Interviewer: What surface of the target, a head decoration protein from Marinomonas, does this nanobody cover?

Target: MTEVYQKQNIPTTAGSEPTTFANGQVTSGVTCPKLTPLALRTADSQIVVWEPAGSGGAEKALFLSAMAMDTTAGAAQKEVIKGGYFNEAAINWPDGMTAVQKAAAFAGTPISHSVVR

Starting nanobody: QVQLVESGGGLVQAGDSLRLSCAASGRTSSYGLMGWFRQALGKEREFVAVIDLFGGRTYYTDSVKGRFTISRDNAKNTVYLQMNSLKPEDTAVYYCARAPYARVNEARNPGEYNYWGQGTQVTVSS

Here is the predicted structure of the unmutated complex.
């Protein structure tokens, strides 16, 4: 049996790939911490919090919040993460996410993640 | 997935206080909305109070403002509803509700909530 010792490391990122950013209009009424999955609403191209059971683009995770956000005073331009390689445990997933749902969330995007070993 | 368990209901006299608790368990996030709706016999379920779990902002229906206070203990995954100066018209089954998104403009809409508790009866006698 080959023993594989996985280094326990809980960083924000999961490797050395650079984090890349985009700017976008975050819809009004959003409050969320850093590293929250975000989506793009197709009707108005506003950034919303990812809603896995949603529609209209909200169901497709595309970004992570780069910082905590509060748009309760109105929609605002925010820098968001569009790419990079992240520690899955550092991401602030919505309620009820299984390991399979987390693994699939950013499929086809420049964002990837894994459990840091 | 996520389970909500209410406690603290009961029979009280008008003018009394009660504190309801709602504990969330399961795969919970660090954000979203959590709060209380109520349903009196023969009436539709109505919004009572909600707290934004990340931002801490609170919202109340008009009839309970100044009497009810919603609060949270994030370490226990629990929200509370302190109900003071209770009136017979506060008699209802109180339901805890949780939404995984903090869409505060929609906070009063029961359709925005994904998880519901079983309900706890509050009865206020004169």
């Amino acid at each position: 049996m080959t023993e594989v010792y996985q280094k326990q490391n809980i960083p924000t990122t999961a490797g050395s790939e650079p984090t890349t950013f985009a700017n976008g209009q975050v819809t009004s009424g959003v409050t969320c911490p850093k590293l929250t999955p975000l989506a793009l609403r197709t009707a108005d191209s506003q950034i919303v919090v990812w809603e896995p059971a949603g529609s209209g683009g909200a169901e497709k995770a595309l970004f992570l919040s780069a910082m905590a956000m509060d748009t309760t005073a109105g929609a605002a331009q925010k820098e968001v993460i569009k790419g990079g390689y992240f520690n899955e445990a550092a991401i602030n997933w919505p309620d009820g996410m299984t390991a399979v749902q987390k693994a699939a969330a950013f499929a086809g995007t420049p964002i990837s993640h894994s459990v840091v070993r | 997935q996520v389970q909500l368990v209410e406690s603290g209901g009961g029979l009280v006299q008008a003018g009394d206080s009660l504190r309801l608790s709602c504990a969330a368990s399961g795969r919970t996030s660090s954000y979203g909305l959590m709060g209380w709706f109520r349903q009196a016999l023969g009436k539709e379920r109505e919004f009572v109070a909600v707290i934004d779990l990340f931002g801490g902002r609170t919202y109340y229906t008009d009839s309970v403002k100044g009497r009810f206070t919603i609060s949270r203990d994030n370490a226990k995954n629990t929200v509370y509803l302190q109900m003071n100066s209770l009136k017979p018209e506060d008699t209802a089954v109180y339901y805890c509700a949780r939404a995984p998104y903090a869409r505060v403009n929609e906070a009063r809409n029961p359709g925005e909530y994904n998880y519901w508790g079983q309900g706890t009866q509050v009865t206020v006698s004169s």

Designer: Mostly loops, mixing proline-containing packing surfaces with acidic side chains. Every structure and binding outcome here is computed, with nothing measured. Numbering is sequential along each chain rather than following an antibody scheme.

Interviewer: The starting design is our reference. In its CDR2, F54 rests against target T31, C32, P33 and A68. Is binding gained or reduced with F54L?

Designer: Greatly reduced, by prediction. Leucine keeps the other contacts but loses A68, while binder V104 picks up target T72. The smaller side chain probably covers this patch less well than a flat ring.

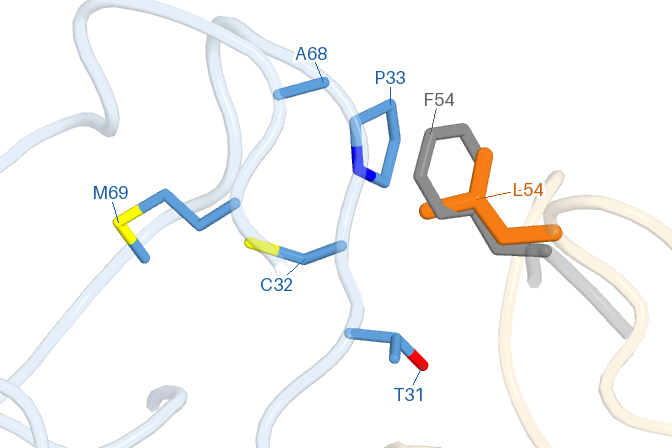
F54L beside target T31, C32, P33 and A68, with the old side chain gray, the new one orange and target residues blue. Here and below, any dashes link polar atoms that lie close in one sampled model; a bond that most other predictions lack is treated as absent in the text.

Interviewer: S29 in CDR1 touches target P94 and D95, hydrogen-bonding to D95 through both side chain and backbone. What does S29G do?

Designer: It strengthens predicted binding, so this candidate becomes the reference. Glycine keeps only the backbone bond, and binder Y31 gains contact with target P94. Its flexibility may let the loop settle more comfortably.

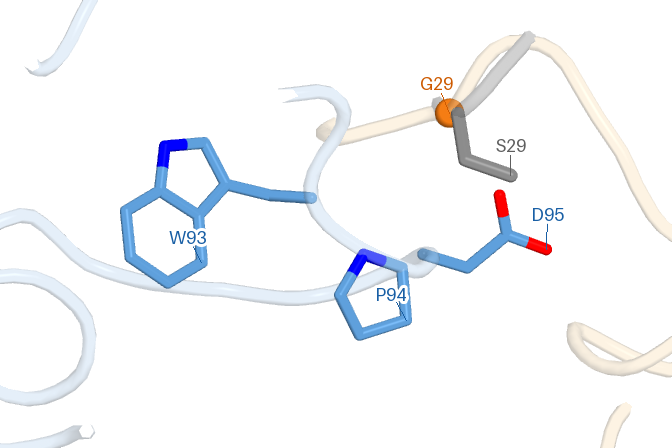
S29G beside target W93, P94 and D95.

Interviewer: CDR1's Y31 lies against target P33, T36, N92, W93 and P94, and hydrogen-bonds to the N92 backbone. How does Y31W rank against the reference?

Designer: The reference is predicted to bind more strongly. Tryptophan keeps that bond but shifts its packing to C32, P33, T36 and V49. Binder A102 gains a backbone bond to target T31, yet binder D52, F54 and R57 each lose some packing. The larger ring may displace CDR2.

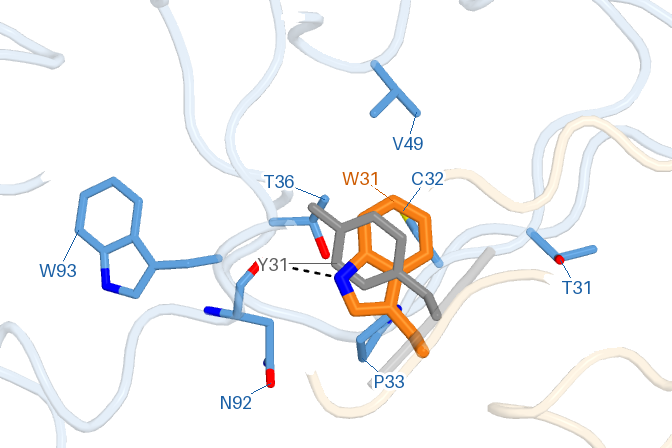
Y31W among target C32, P33, T36, V49 and N92.

Interviewer: With Y31L, replacing that same tyrosine, which way does binding move?

Designer: Sharply downward, in the model. Leucine touches only target N92, without the hydrogen bond, and binder D52 and A102 stop packing against target T31. It seems to lack both the reach and the polar tip.

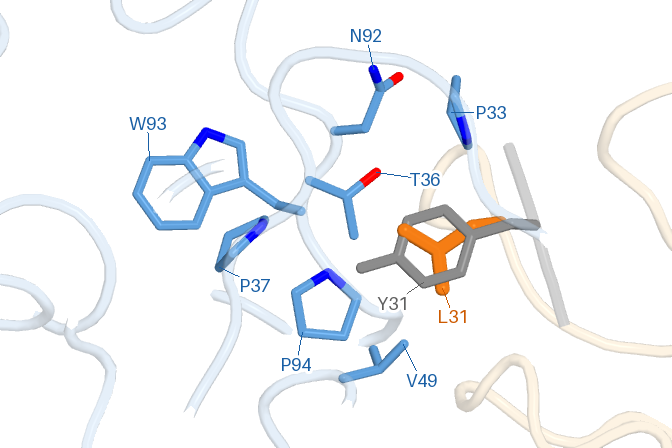
Y31L among target P33, T36, N92, W93 and P94.

Interviewer: R103 in CDR3 forms a salt bridge with target E51. Does R103K improve binding?

Designer: No, the prediction is roughly neutral, so arginine stays. Lysine preserves the bridge, and its proximity to the target's positive R41 apparently costs little.

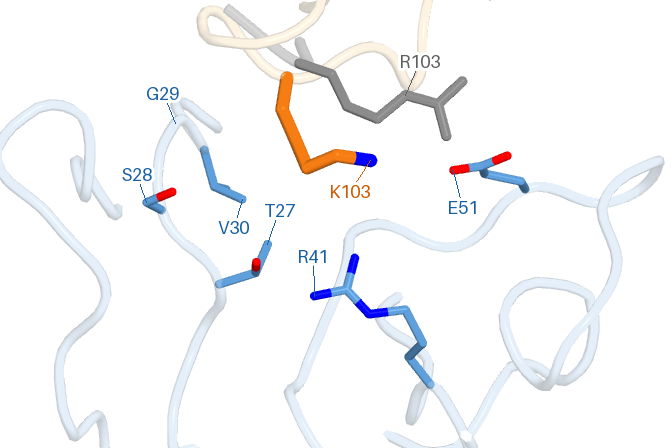
R103K near target R41 and E51.

Interviewer: CDR3's P100 leans on target D95. How would you characterise the impact of P100D on the bound state?

Designer: It is predicted to be destabilised. Aspartate adds contact with target P94 and a hydrogen bond to the D95 backbone, while binder Y31 loses P94. It also puts a negative charge beside D95, and repulsion probably outweighs the gains.

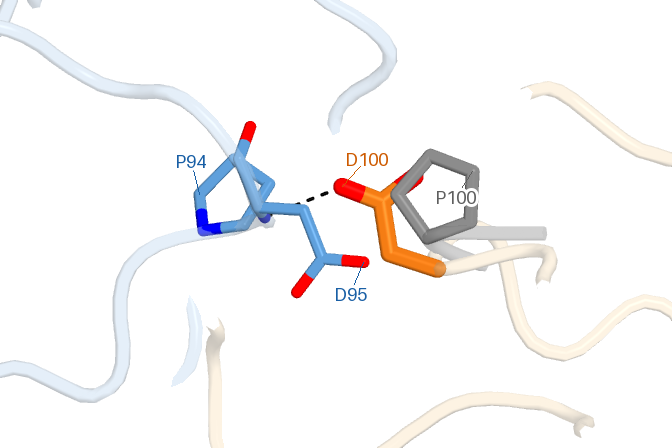
P100D beside target P94 and D95.

Interviewer: Back to binder R103, paired with target E51. Is binding gained or reduced with R103Y?

Designer: Neither; predicted binding is essentially unchanged, and the reference stands. Tyrosine trades the salt bridge for contact with target V30, suggesting that the charge pair is dispensable.

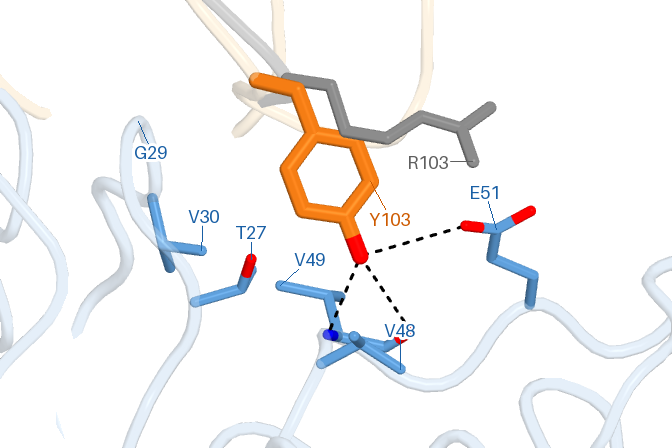
R103Y near target V30 and E51.

Interviewer: R27 in CDR1 lies along target G96, M97 and T98, hydrogen-bonding to the backbones of G96 and M97. What does R27Y do?

Designer: Nothing notable; computed binding holds steady, and arginine stays. Tyrosine moves onto target D95, and binder T28 replaces G29 as a backbone partner for D95. Binder Y31 swaps target W93 and P94 for C32, while binder Y101 picks up P94. These rearrangements seem to balance out.

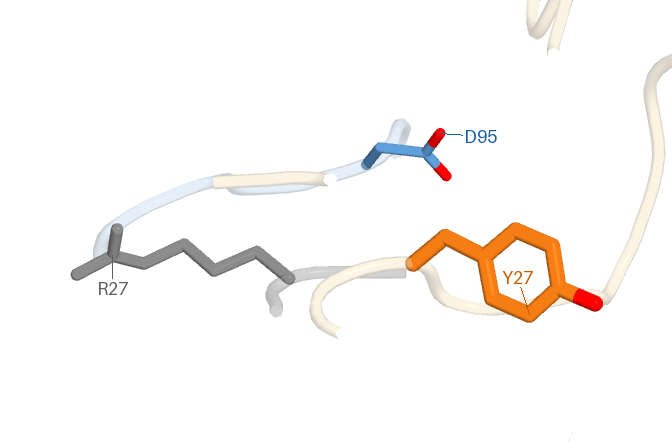
R27Y beside target D95, with the old binder laid onto the new pose.

Interviewer: CDR3's Y101 contacts target E51 and P52. Which binds more strongly, Y101F or the reference?

Designer: Neither; they look equivalent in the predictions, so tyrosine remains. Phenylalanine keeps both contacts and adds target W50, implying that the hydroxyl contributes little here.

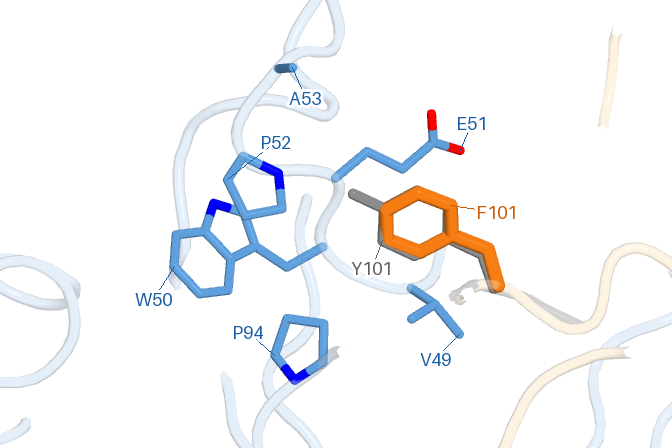
Y101F beside target W50, E51 and P52.

Interviewer: Binder Y31 spans the target patch between P33 and N92. In which direction does Y31K take binding?

Designer: Steeply downward, by prediction. No reliable bound arrangement emerges, so there are no new contacts to describe. A flexible, charged chain is plausibly a poor substitute for a ring on this patch.

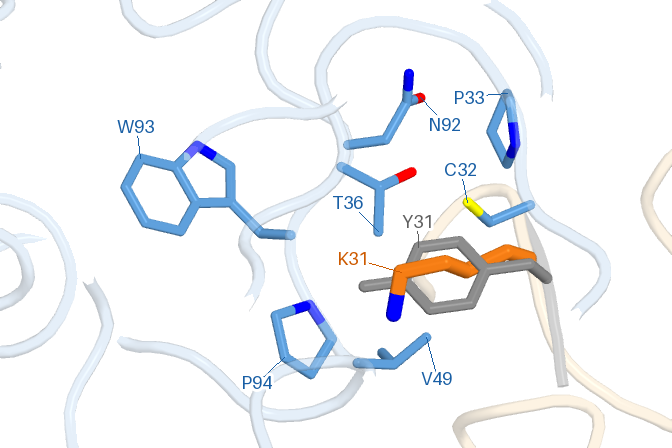
Y31K with target P33, T36, N92, W93 and P94.

Interviewer: A102 in CDR3 touches target T31. Does A102M improve binding?

Designer: No, it makes predicted binding far worse, and the nanobody cannot be placed with confidence. Methionine may be too long for the space, though there are no contacts to confirm that.

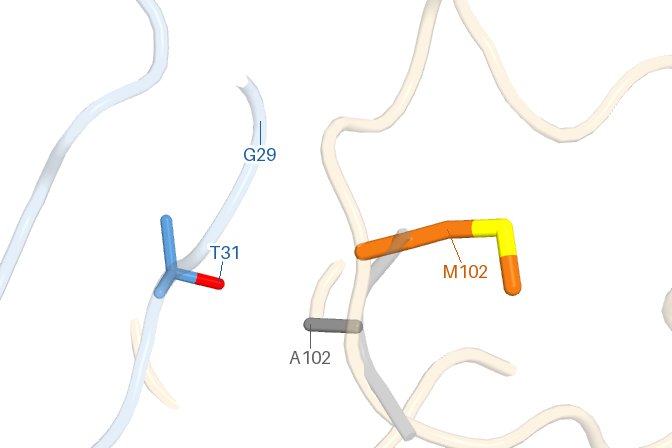
A102M near target G29 and T31, with the variant laid onto the earlier design's pose.

Interviewer: Binder F54 covers target T31, C32, P33 and A68. How does F54M affect the bound state?

Designer: The modelled complex is destabilised. Like leucine, methionine misses A68, and binder R57 also loses its packing against target T72. The penalty is smaller than with leucine, but hydrophobicity alone seems insufficient.

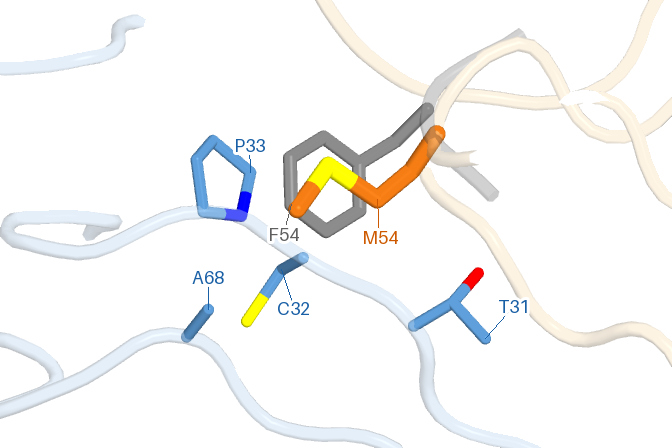
F54M beside target T31, C32, P33 and A68.

Interviewer: The reference's G29 bonds through its backbone to target D95. Is binding gained or reduced with G29F?

Designer: Reduced, in the prediction. Phenylalanine touches D95 but loses the bond, and binder R27 loses its hold on target G96 and T98. Since glycine also outranks serine, this turn probably favors minimal bulk.

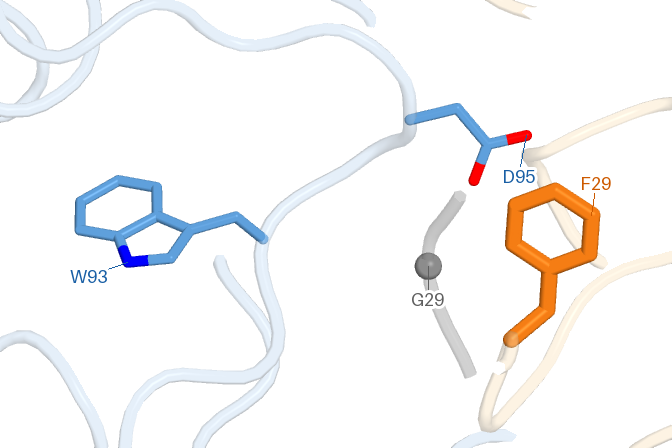
G29F beside target W93 and D95.

Interviewer: Return to binder P100, resting against target D95. What does P100S do?

Designer: It strengthens predicted binding and joins S29G in the reference. Serine contacts target P94 and D95, hydrogen-bonding to both the backbone and side chain of D95. Binder R103 gains target G29, while binder R57 and A102 lose packing. Serine likely succeeds by offering a hydrogen-bond donor without aspartate's charge.

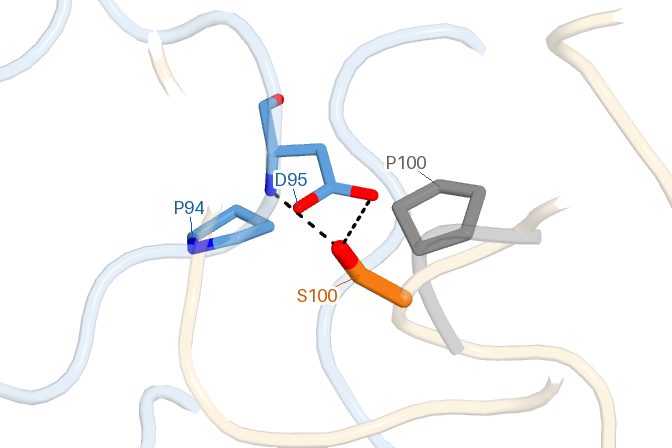
P100S beside target P94 and D95.

Interviewer: R57 in CDR2 makes a salt bridge with target D70 and a hydrogen bond to T72. How does R57K rank against the reference?

Designer: They look equivalent in computed binding, and arginine is kept. Lysine makes both interactions, so either positive side chain seems to serve.

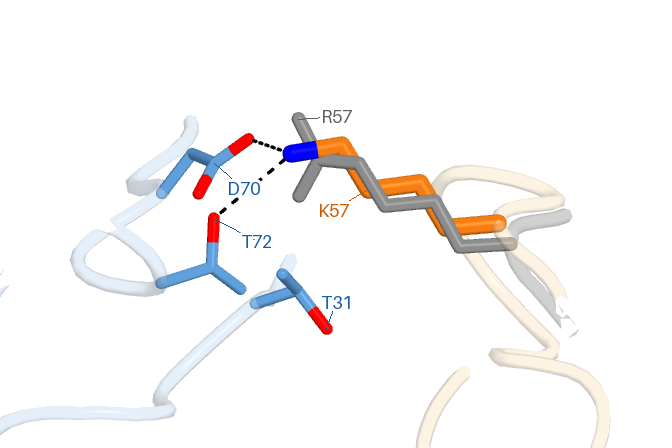
R57K beside target D70 and T72.

Interviewer: CDR1's S30 hydrogen-bonds to target N92. Which way does binding move with S30G?

Designer: Neither way, as predicted by the model, so serine stays. Glycine has no persistent target contact, and the bridge between binder R103 and target E51 also disappears. Neither interaction appears essential.

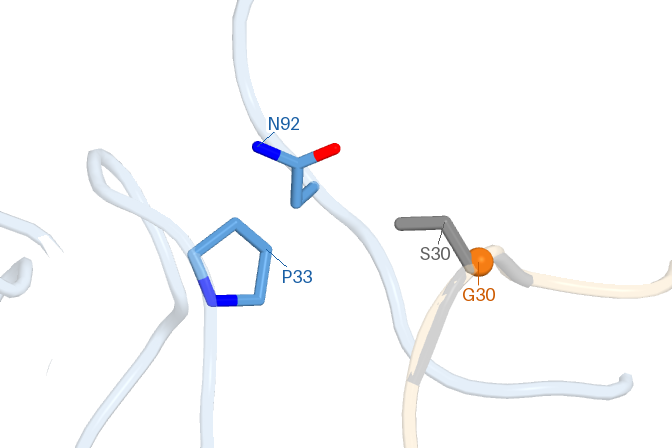
S30G near target P33 and N92.

Interviewer: M34 in CDR1 makes no lasting contact with the target. Does M34E improve binding?

Designer: Yes, predicted binding improves, and the mutation is carried forward. Glutamate makes no lasting contact either. Binder Y31 gains target C32, while binder Y101 loses target P52 and R103 loses its bridge to target E51. These contacts don't explain the gain; an indirect effect on loop shape is possible.

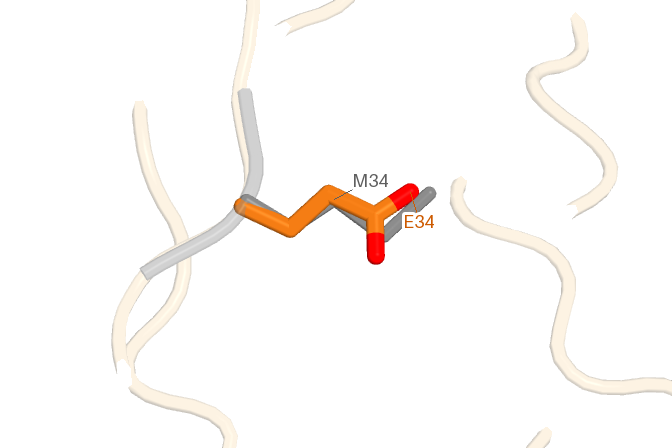
M34E, with no target residue close enough to be drawn.

Interviewer: Which candidate is best overall?

Designer: S29G/M34E/P100S, which has a confidently modelled interface and is predicted to bind far better than the starting design.

Its sequence: QVQLVESGGGLVQAGDSLRLSCAASGRTGSYGLEGWFRQALGKEREFVAVIDLFGGRTYYTDSVKGRFTISRDNAKNTVYLQMNSLKPEDTAVYYCARASYARVNEARNPGEYNYWGQGTQVTVSS

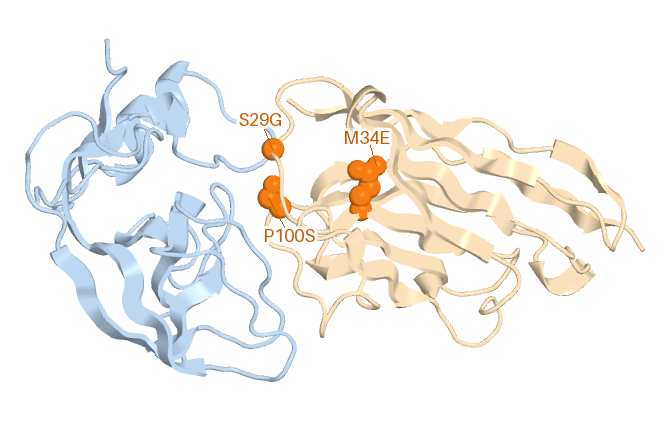
The whole final complex, with the target pale blue, the binder pale orange and the side chains changed by S29G/M34E/P100S as orange spheres.

Interviewer: What does this target want from a binder?

Designer: The predictions favor two aromatic anchors around target P33: tyrosine at binder position 31, bonding to the target's N92 backbone, and phenylalanine at 54, reaching target A68. Around target D95, which pairs with binder R98, they favor glycine at 29 and a small, neutral hydrogen-bond donor at 100. Either arginine or lysine at 57 suits target D70, and glutamate at 34 helps for unclear reasons. Binder positions 27, 30, 101 and 103 tolerate the mutations tried. The predictions argue against bulk at 29 or 102, negative charge at 100, a larger ring at 31, and giving up the ring at either 31 or 54.